# Side-chain swaps in a minibinder against flagellar FliJ

The binder covers a long, helical face of the flagellar protein FliJ from Ignavibacteriota. A strip of leucine, isoleucine, methionine and phenylalanine runs along this surface, bordered by charged and polar side chains. The 69-residue minibinder meets it mainly with its first two helices.

Target sequence: MYSVIIRREVFSKMNAINQHIAAIKQQLNQVLFGLNGINDYNFDEKMELVNQRLLSIKHKREEMLKNYDKSDLQQFNSEFENIIKEINNKFDNMIKERTELKNKFGEELKVKQNEKKLVNYKR

Starting binder: DDEEIELLFALFYVVRRAIETADTEERRRFLIILLLRAFRELFLLLIYYFFLDDDFFKKLLKKKKKKKK

In silico complex, binder last:
């Protein structure tokens, strides 16, 4: 009798966790979608969207940590691996692109400073 | 912990206002990079505390070039 009751509790718990996992995967996909759509005209709007999705993930995380053991949650880690890597790579690419633009403008300033020095050294 | 995450969310609005009111393009570009880095760190913190699994988090970060010491 106890083994049947325990199995039903475990099954019910795994179903609840799966629903939370699906909701988090949807929020993560919306983060990636927001990042992929960013340009100079919509930057603030898209960053607000990303902020709201991360806030939703934070609240869901708080709920799950209150209600479930780590061992129960770890079973689903692999379902998130690809989307987490995609989002992290997107951030890395955006930061790299913006940093390269910043460095390019810094090099232009350095060239102008060197041109000024050459004029002063004329002969 | 949760205080650090909430602080990062609060800084989002401060940095956005600073971007909108930046008086030079150089300052604006710097602030945008700062914002993106802050959000990546927030994202990674949320993921780290969500899984609480060092092996998974190590595998995820194994592809990363070292940024931290």
């Amino acid at each position: 009798m106890y083994s049947v009751i325990i199995r039903r509790e475990v099954f019910s718990k795994m179903n609840a966790i799966n629903q939370h996992i699906a909701a988090i995967k949807q929020q993560l996909n919306q983060v990636l979608f927001g990042l992929n759509g960013i340009n100079d005209y919509n930057f603030d709007e898209k960053m607000e969207l990303v902020n709201q999705r991360l806030l939703s993930i934070k609240h869901k995380r708080e709920e799950m940590l209150k209600n479930y053991d780590k061992s129960d949650l770890q079973q689903f880690n692999s379902e998130f691996e690809n989307i987490i890597k995609e989002i992290n790579n997107k951030f890395d690419n955006m930061i790299k692109e913006r940093t390269e633009l910043k460095n390019k403008f810094g090099e232009e300033l350095k060239v102008k400073q060197n041109e000024k020095k050459l004029v002063n050294y004329k002969r | 912990d949760d205080e650090e995450i909430e602080l990062l969310f609060a800084l989002f609005y401060v940095v956005r206002r600073a971007i909108e009111t930046a008086d030079t393009e150089e300052r604006r570009r710097f602030l945008i990079i700062l914002l993106l880095r802050a959000f990546r760190e927030l994202f990674l913190l949320l993921i780290y505390y969500f899984f609480l699994d060092d092996d998974f988090f190590k595998k995820l970060l194994k592809k990363k070039k070292k940024k931290k010491k």

All structures and outcomes here come from computational prediction, and nothing is measured in a lab. Each mutant is made from the running best and compared with it.

## R29E

The binder's Arg29, on helix 2, rests against the target's Phe105. With glutamate there, the mutant ranks better and becomes the running best. Glu29 forms a salt bridge with the target's Arg98 and lies against Leu101, Lys102 and Phe105, while the binder's Glu26 gains a salt bridge to Lys102. The likely benefit is the removal of a positive charge from an already basic patch.

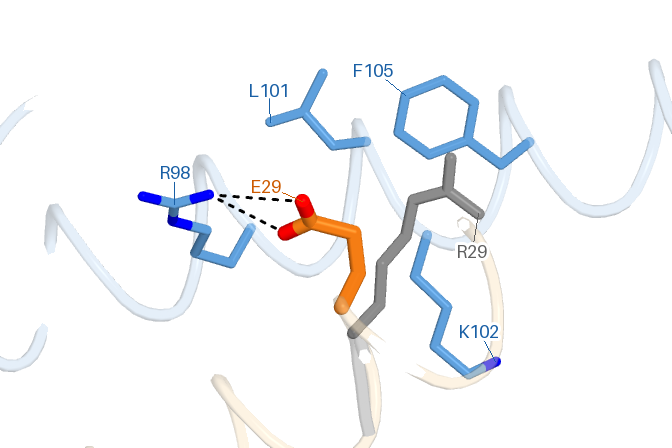
R29E beside the target's Arg98, Leu101, Lys102 and Phe105, with the old side chain gray, the new one orange and target residues blue. Dashes in these pictures mark polar contacts in a single prediction; the text counts only contacts that most of the models share.

## F12Y and F43M

On binder helix 1, Phe12 only grazes the target's Asn51; on helix 2, Phe43 sits against the target's Leu54, Ile84 and Ile87. Computed binding goes up, and both swaps join R29E in the running best. Tyr12 contacts the target's Met47 and Asn51 and hydrogen-bonds to the side chain and backbone of Glu48. Met43 keeps both isoleucines and trades Leu54 for Leu28. The added hydroxyl or the more flexible methionine could be helping, but neither is tested alone.

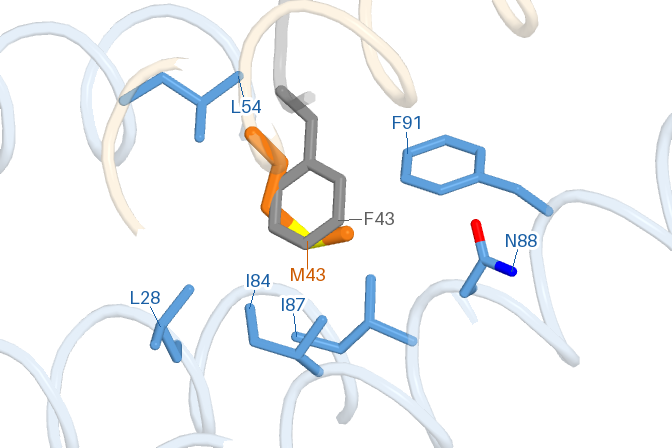
F43M among the target's Leu28, Leu54, Ile84, Ile87, Asn88 and Phe91.

## Y13H and F51L

The binder's Tyr13 hydrogen-bonds to the target's Asn51. Its Phe51, at the end of helix 2, nestles among the target's Ile21, Met64, Leu73, Asn77 and Phe80. This mutant is expected to be a weaker binder and is set aside. His13 finds no lasting contact, and Leu51 makes only a backbone hydrogen bond to the target's Arg61. Losing the ring's hydrophobic packing is a plausible cause, though the lost hydrogen bond may share the blame.

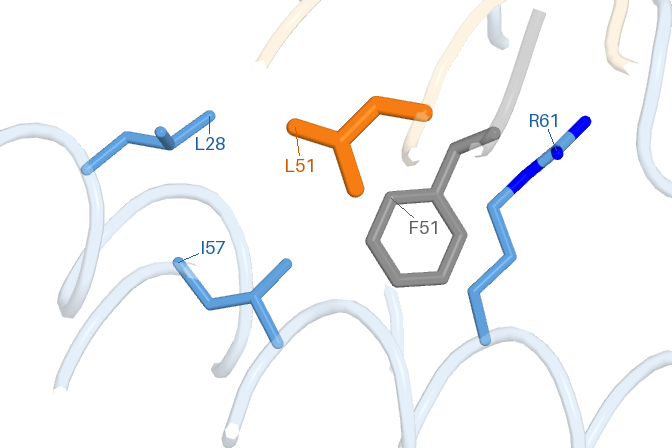
F51L near the target's Leu28, Ile57 and Arg61, with the old binder overlaid on the new pose.

## L35F

Leu35, on binder helix 2, touches the target's Met47. Phenylalanine ranks worse, so leucine stays. The ring reaches the target's Phe43 as well as Met47, but the binder shifts and helix 1 rearranges its salt bridges with the target's Lys58 and Arg61. The ring probably needs more room than the original pose offers.

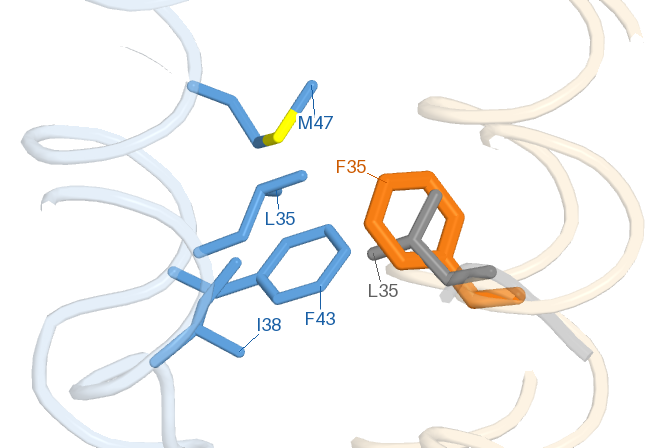
L35F with the target's Leu35, Ile38, Phe43 and Met47.

## F9V and R16F

On binder helix 1, Phe9 covers the target's Leu54, Leu55 and Lys58, while Arg16 touches Asp44 and forms a salt bridge with Glu48. Computed binding goes down, and neither swap is kept. Val9 has no stable contact, Phe16 lies against the target's Phe43 and Asp44, and the binder's Tyr12 loses its hydrogen bonds to Glu48. Valine may be too short, and phenylalanine cannot pair with an acid; either could explain the drop.

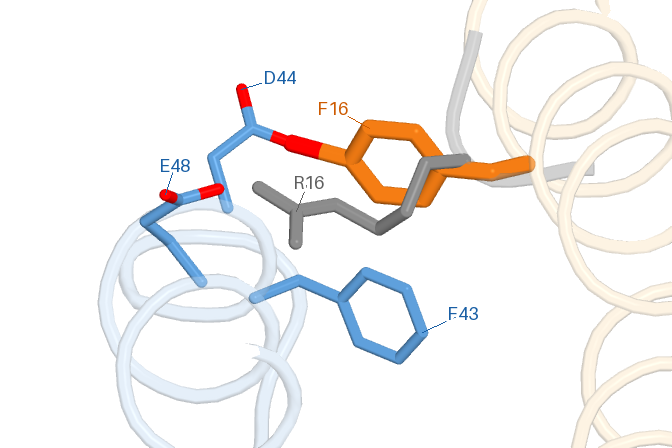
R16F beside the target's Phe43, Asp44 and Glu48.

## Y49D

The binder's Tyr49, late in helix 2, just brushes the target's Arg61 and Lys70. The aspartate mutant ranks about the same, leaving the running best in place. Asp49 forms salt bridges with both residues and touches the target's Leu65. At the edge of an interface, such pairs may barely repay the cost of shedding water.

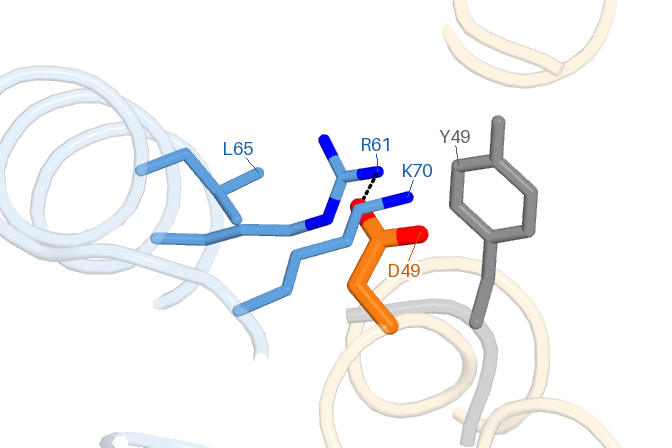
Y49D with the target's Arg61, Leu65 and Lys70.

## E25D

Glu25, near the start of binder helix 2, leans on the target's Phe105. Shortening it to aspartate leaves computed binding essentially unchanged, and the swap is not adopted. Asp25 keeps the contact, so side-chain length seems unimportant here.

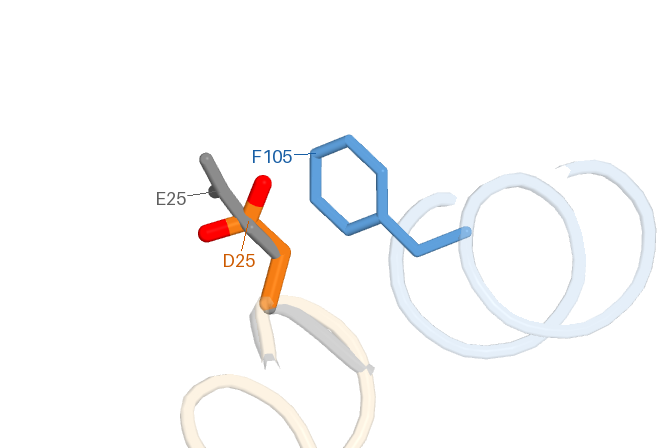
E25D against the target's Phe105.

## F30K and L52M

The binder's Phe30 touches the target's Lys102. Leu52, in the loop after helix 2, contacts the target's Asn77 and makes a backbone hydrogen bond to Gln74. The pair ranks level with the running best and is not carried forward. Lys30 still meets Lys102, whereas Met52 only skims Gln74 and Asn77. Both positions appear peripheral.

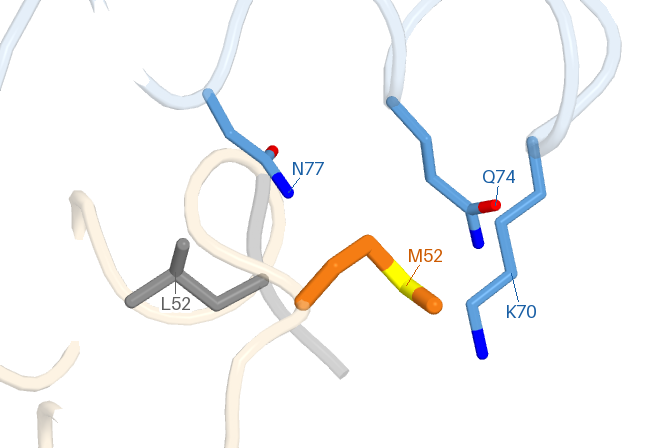
L52M near the target's Lys70, Gln74 and Asn77.

## R16K

The binder's Arg16 lies against the target's Asp44 and pairs with Glu48. With lysine, binding is predicted to be about as strong, and arginine stays. Lys16 gives up Asp44 but keeps the salt bridge, suggesting that either positive side chain can serve.

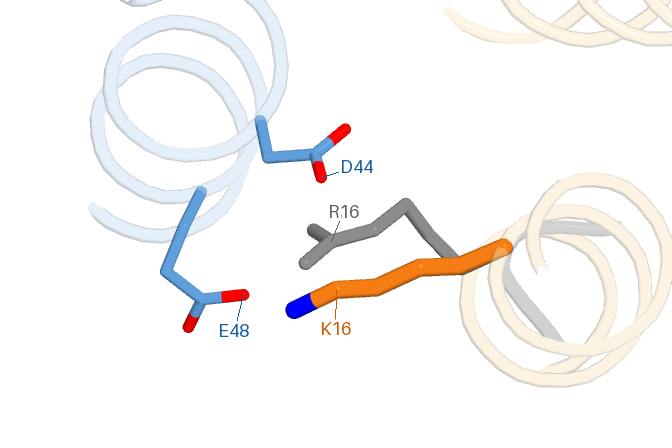
R16K beside the target's Asp44 and Glu48.

## F50V

Phe50, late in binder helix 2, fits among the target's Arg61, Met64, Leu65 and Leu73. The valine mutant is expected to be a weaker binder and is dropped. Val50 touches only the target's Ile57, the pose moves, and helix 1 loses the salt bridges from Asp2 and Glu6. The large ring likely holds this end of the binder in register, a job valine is too small to do.

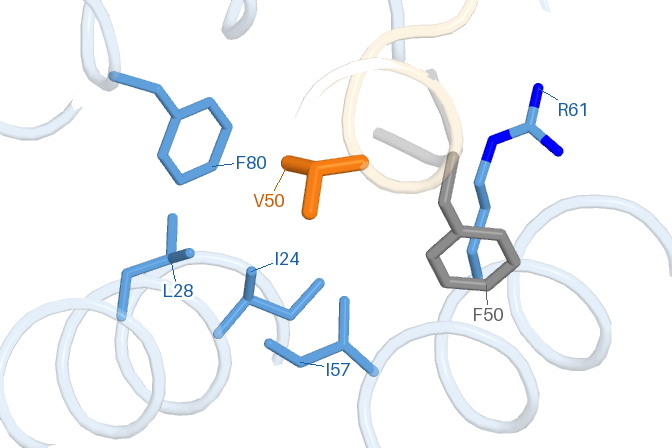
F50V with the target's Ile24, Leu28, Ile57, Arg61 and Phe80, the old binder overlaid on the new pose.

## M43Y and F51Y

The binder's Met43 contacts the target's Leu28, Ile84 and Ile87, and its Phe51 occupies the pocket formed by Ile21, Met64, Leu73, Asn77 and Phe80. The double mutant ranks far worse and is discarded. Tyr43 meets the target's Leu54, Ile87 and Phe91 and hydrogen-bonds to the backbone of Ile84. Tyr51 touches Asn77, Phe80 and Ile84 and bonds to the Asn77 backbone, but loses Ile21, Met64 and Leu73. Hydroxyls may fit poorly in these greasy sites even when they find partners, though the two effects cannot be separated.

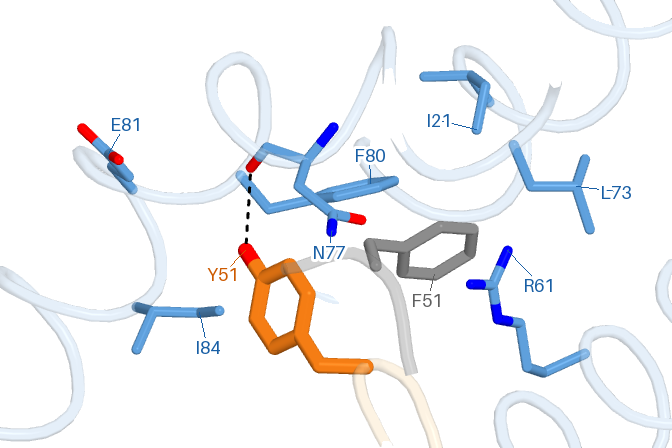
F51Y with the target's Ile21, Arg61, Leu73, Asn77, Phe80, Glu81 and Ile84.

## F39Y

Midway along binder helix 2, Phe39 touches the target's Met47, Val50, Asn51, Leu54 and Phe91. Computed binding holds steady with tyrosine, and the running best stands. Tyr39 loses Val50 and gains a hydrogen bond to Asn51. That polar neighbor may be why a hydroxyl is tolerated.

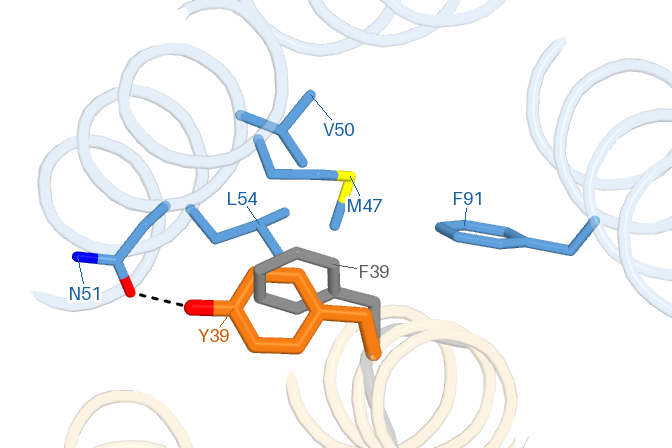
F39Y among the target's Met47, Val50, Asn51, Leu54 and Phe91.

## Y12F and F39A

The binder's Tyr12 touches the target's Met47 and Asn51 and hydrogen-bonds to Glu48, while its Phe39 spans the patch from Met47 to Phe91. The mutant ranks about the same and is not kept. Phe12 retains the packing without the hydrogen bonds, and Ala39 reaches only Phe91. The binder's Arg17 gains a salt bridge to the target's Asp44, but the contacts do not really explain why so much loss is tolerated. Neither the Tyr12 hydroxyl nor the Phe39 ring looks essential.

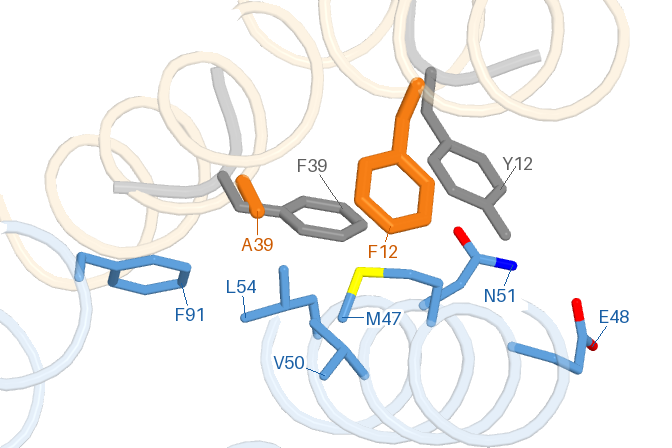
F39A and Y12F with the target's Met47, Glu48, Val50, Asn51, Leu54 and Phe91.

## E6D

Glu6, on binder helix 1, pairs with the target's Lys58 but also lies near the like-charged Glu62. Aspartate makes no real difference to the ranking, so glutamate remains. Asp6 keeps the salt bridge and clears Glu62, which suggests the repulsion costs little.

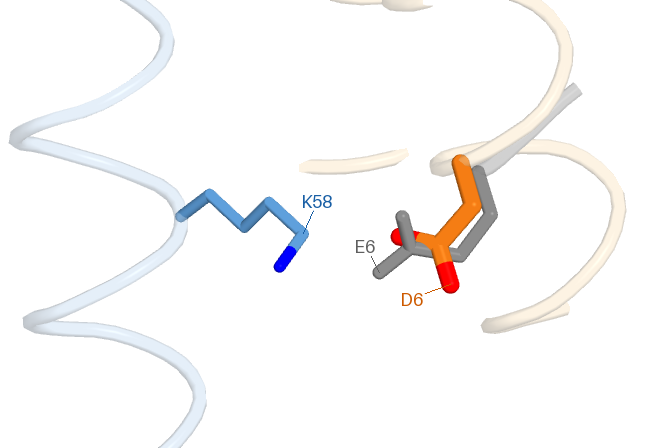
E6D beside the target's Lys58.

## E25P and L42T

On binder helix 2, Glu25 touches the target's Phe105 and Leu42 touches Leu54. Computed binding stays level, and both swaps are left behind. Pro25 and Thr42 keep the same partners. Proline is often accepted in a helix's first turn, and position 42 apparently does not need all of leucine's bulk.

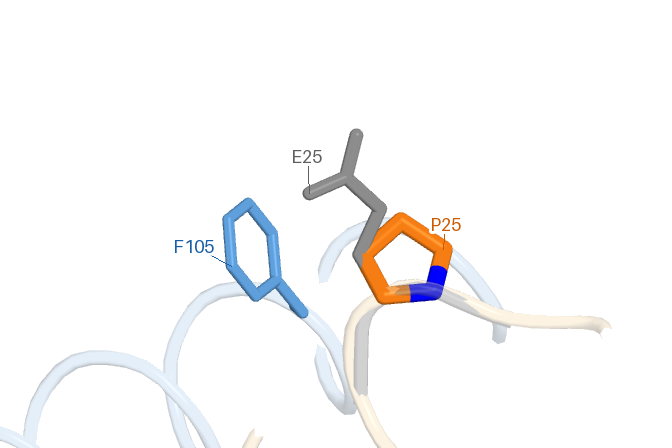
E25P against the target's Phe105.

## F9L and F39H

The binder's Phe9 lies over the target's Leu54, Leu55 and Lys58, and its Phe39 contacts Met47, Val50, Asn51, Leu54 and Phe91. This mutant is expected to bind about as well as the running best, which is retained. Leu9 still reaches Leu55 and Lys58, where valine had no lasting contact. His39, like tyrosine, loses Val50 and hydrogen-bonds to Asn51, further evidence that position 39 is permissive.

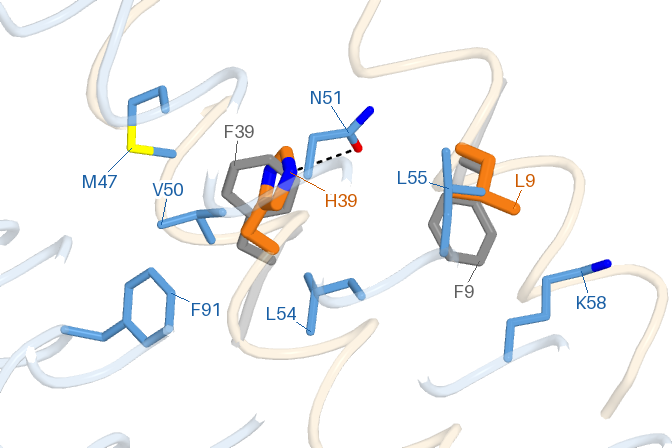
F39H and F9L with the target's Met47, Val50, Asn51, Leu54, Leu55, Lys58 and Phe91.

## E29Q

The binder's Glu29 forms a salt bridge with the target's Arg98 and rests on Leu101, Lys102 and Phe105. Glutamine ranks about equally, and glutamate stays. Gln29 keeps the packing and hydrogen-bonds to Arg98. Since a neutral residue does as well, the gain from R29E probably owes more to removing arginine and fitting this patch than to the negative charge itself.

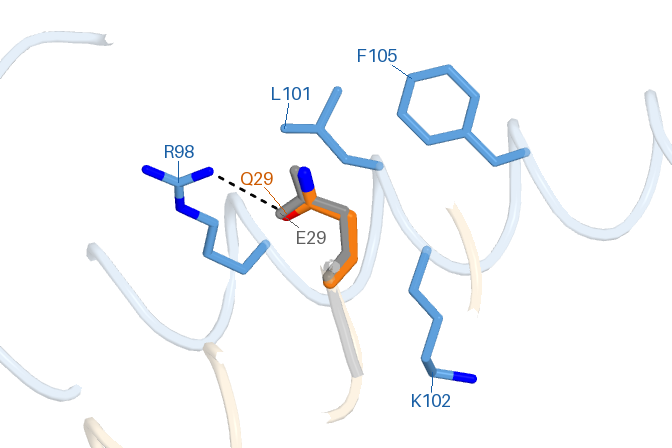
E29Q with the target's Arg98, Leu101, Lys102 and Phe105.

## The final design and what FliJ wants

The best design overall carries R29E, F12Y and F43M. It ranks far better than the start, and its interface is predicted with confidence.

Final binder: DDEEIELLFALYYVVRRAIETADTEERREFLIILLLRAFRELMLLLIYYFFLDDDFFKKLLKKKKKKKK

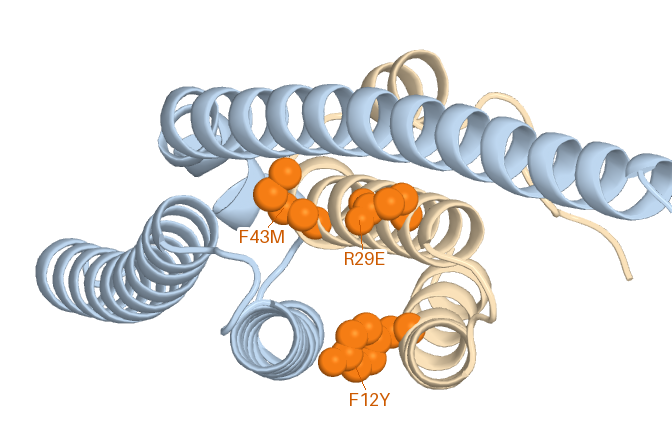
The whole final complex, with the target pale blue, the binder pale orange and side chains that differ from the start as orange spheres.

The predictions favor a hydrophobic helix 2 laid along the target's nonpolar strip. The binder's Phe50 has the clearest support as an anchor, against the target's Arg61, Met64, Leu65 and Leu73. Phe51 beside it and Met43, near the target's Leu28, Ile84 and Ile87, also seem suited to their sites, although that evidence comes from paired swaps. The binder's Ile32, Ile33, Leu36, Leu46 and Ile47 add packing but are untested.

At the borders, the predictions favor glutamate or glutamine at binder position 29, facing the target's Arg98 and Lys102, and arginine or lysine at 16, facing Glu48. On helix 1, phenylalanine or leucine serves at 9, and either tyrosine or phenylalanine at 12. Binder positions 6, 25, 30, 39, 42, 49 and 52 accept the swaps tried without gaining from them.

The changes to avoid are arginine at 29, a bulky ring at 35 and a small side chain at 50. Tyrosines at 43 and 51 together fare especially poorly, and the pairs Y13H with F51L and F9V with R16F are also disfavored. Extra salt bridges or hydrogen bonds do not by themselves raise predicted binding, so the hydrophobic fit is the first thing to preserve.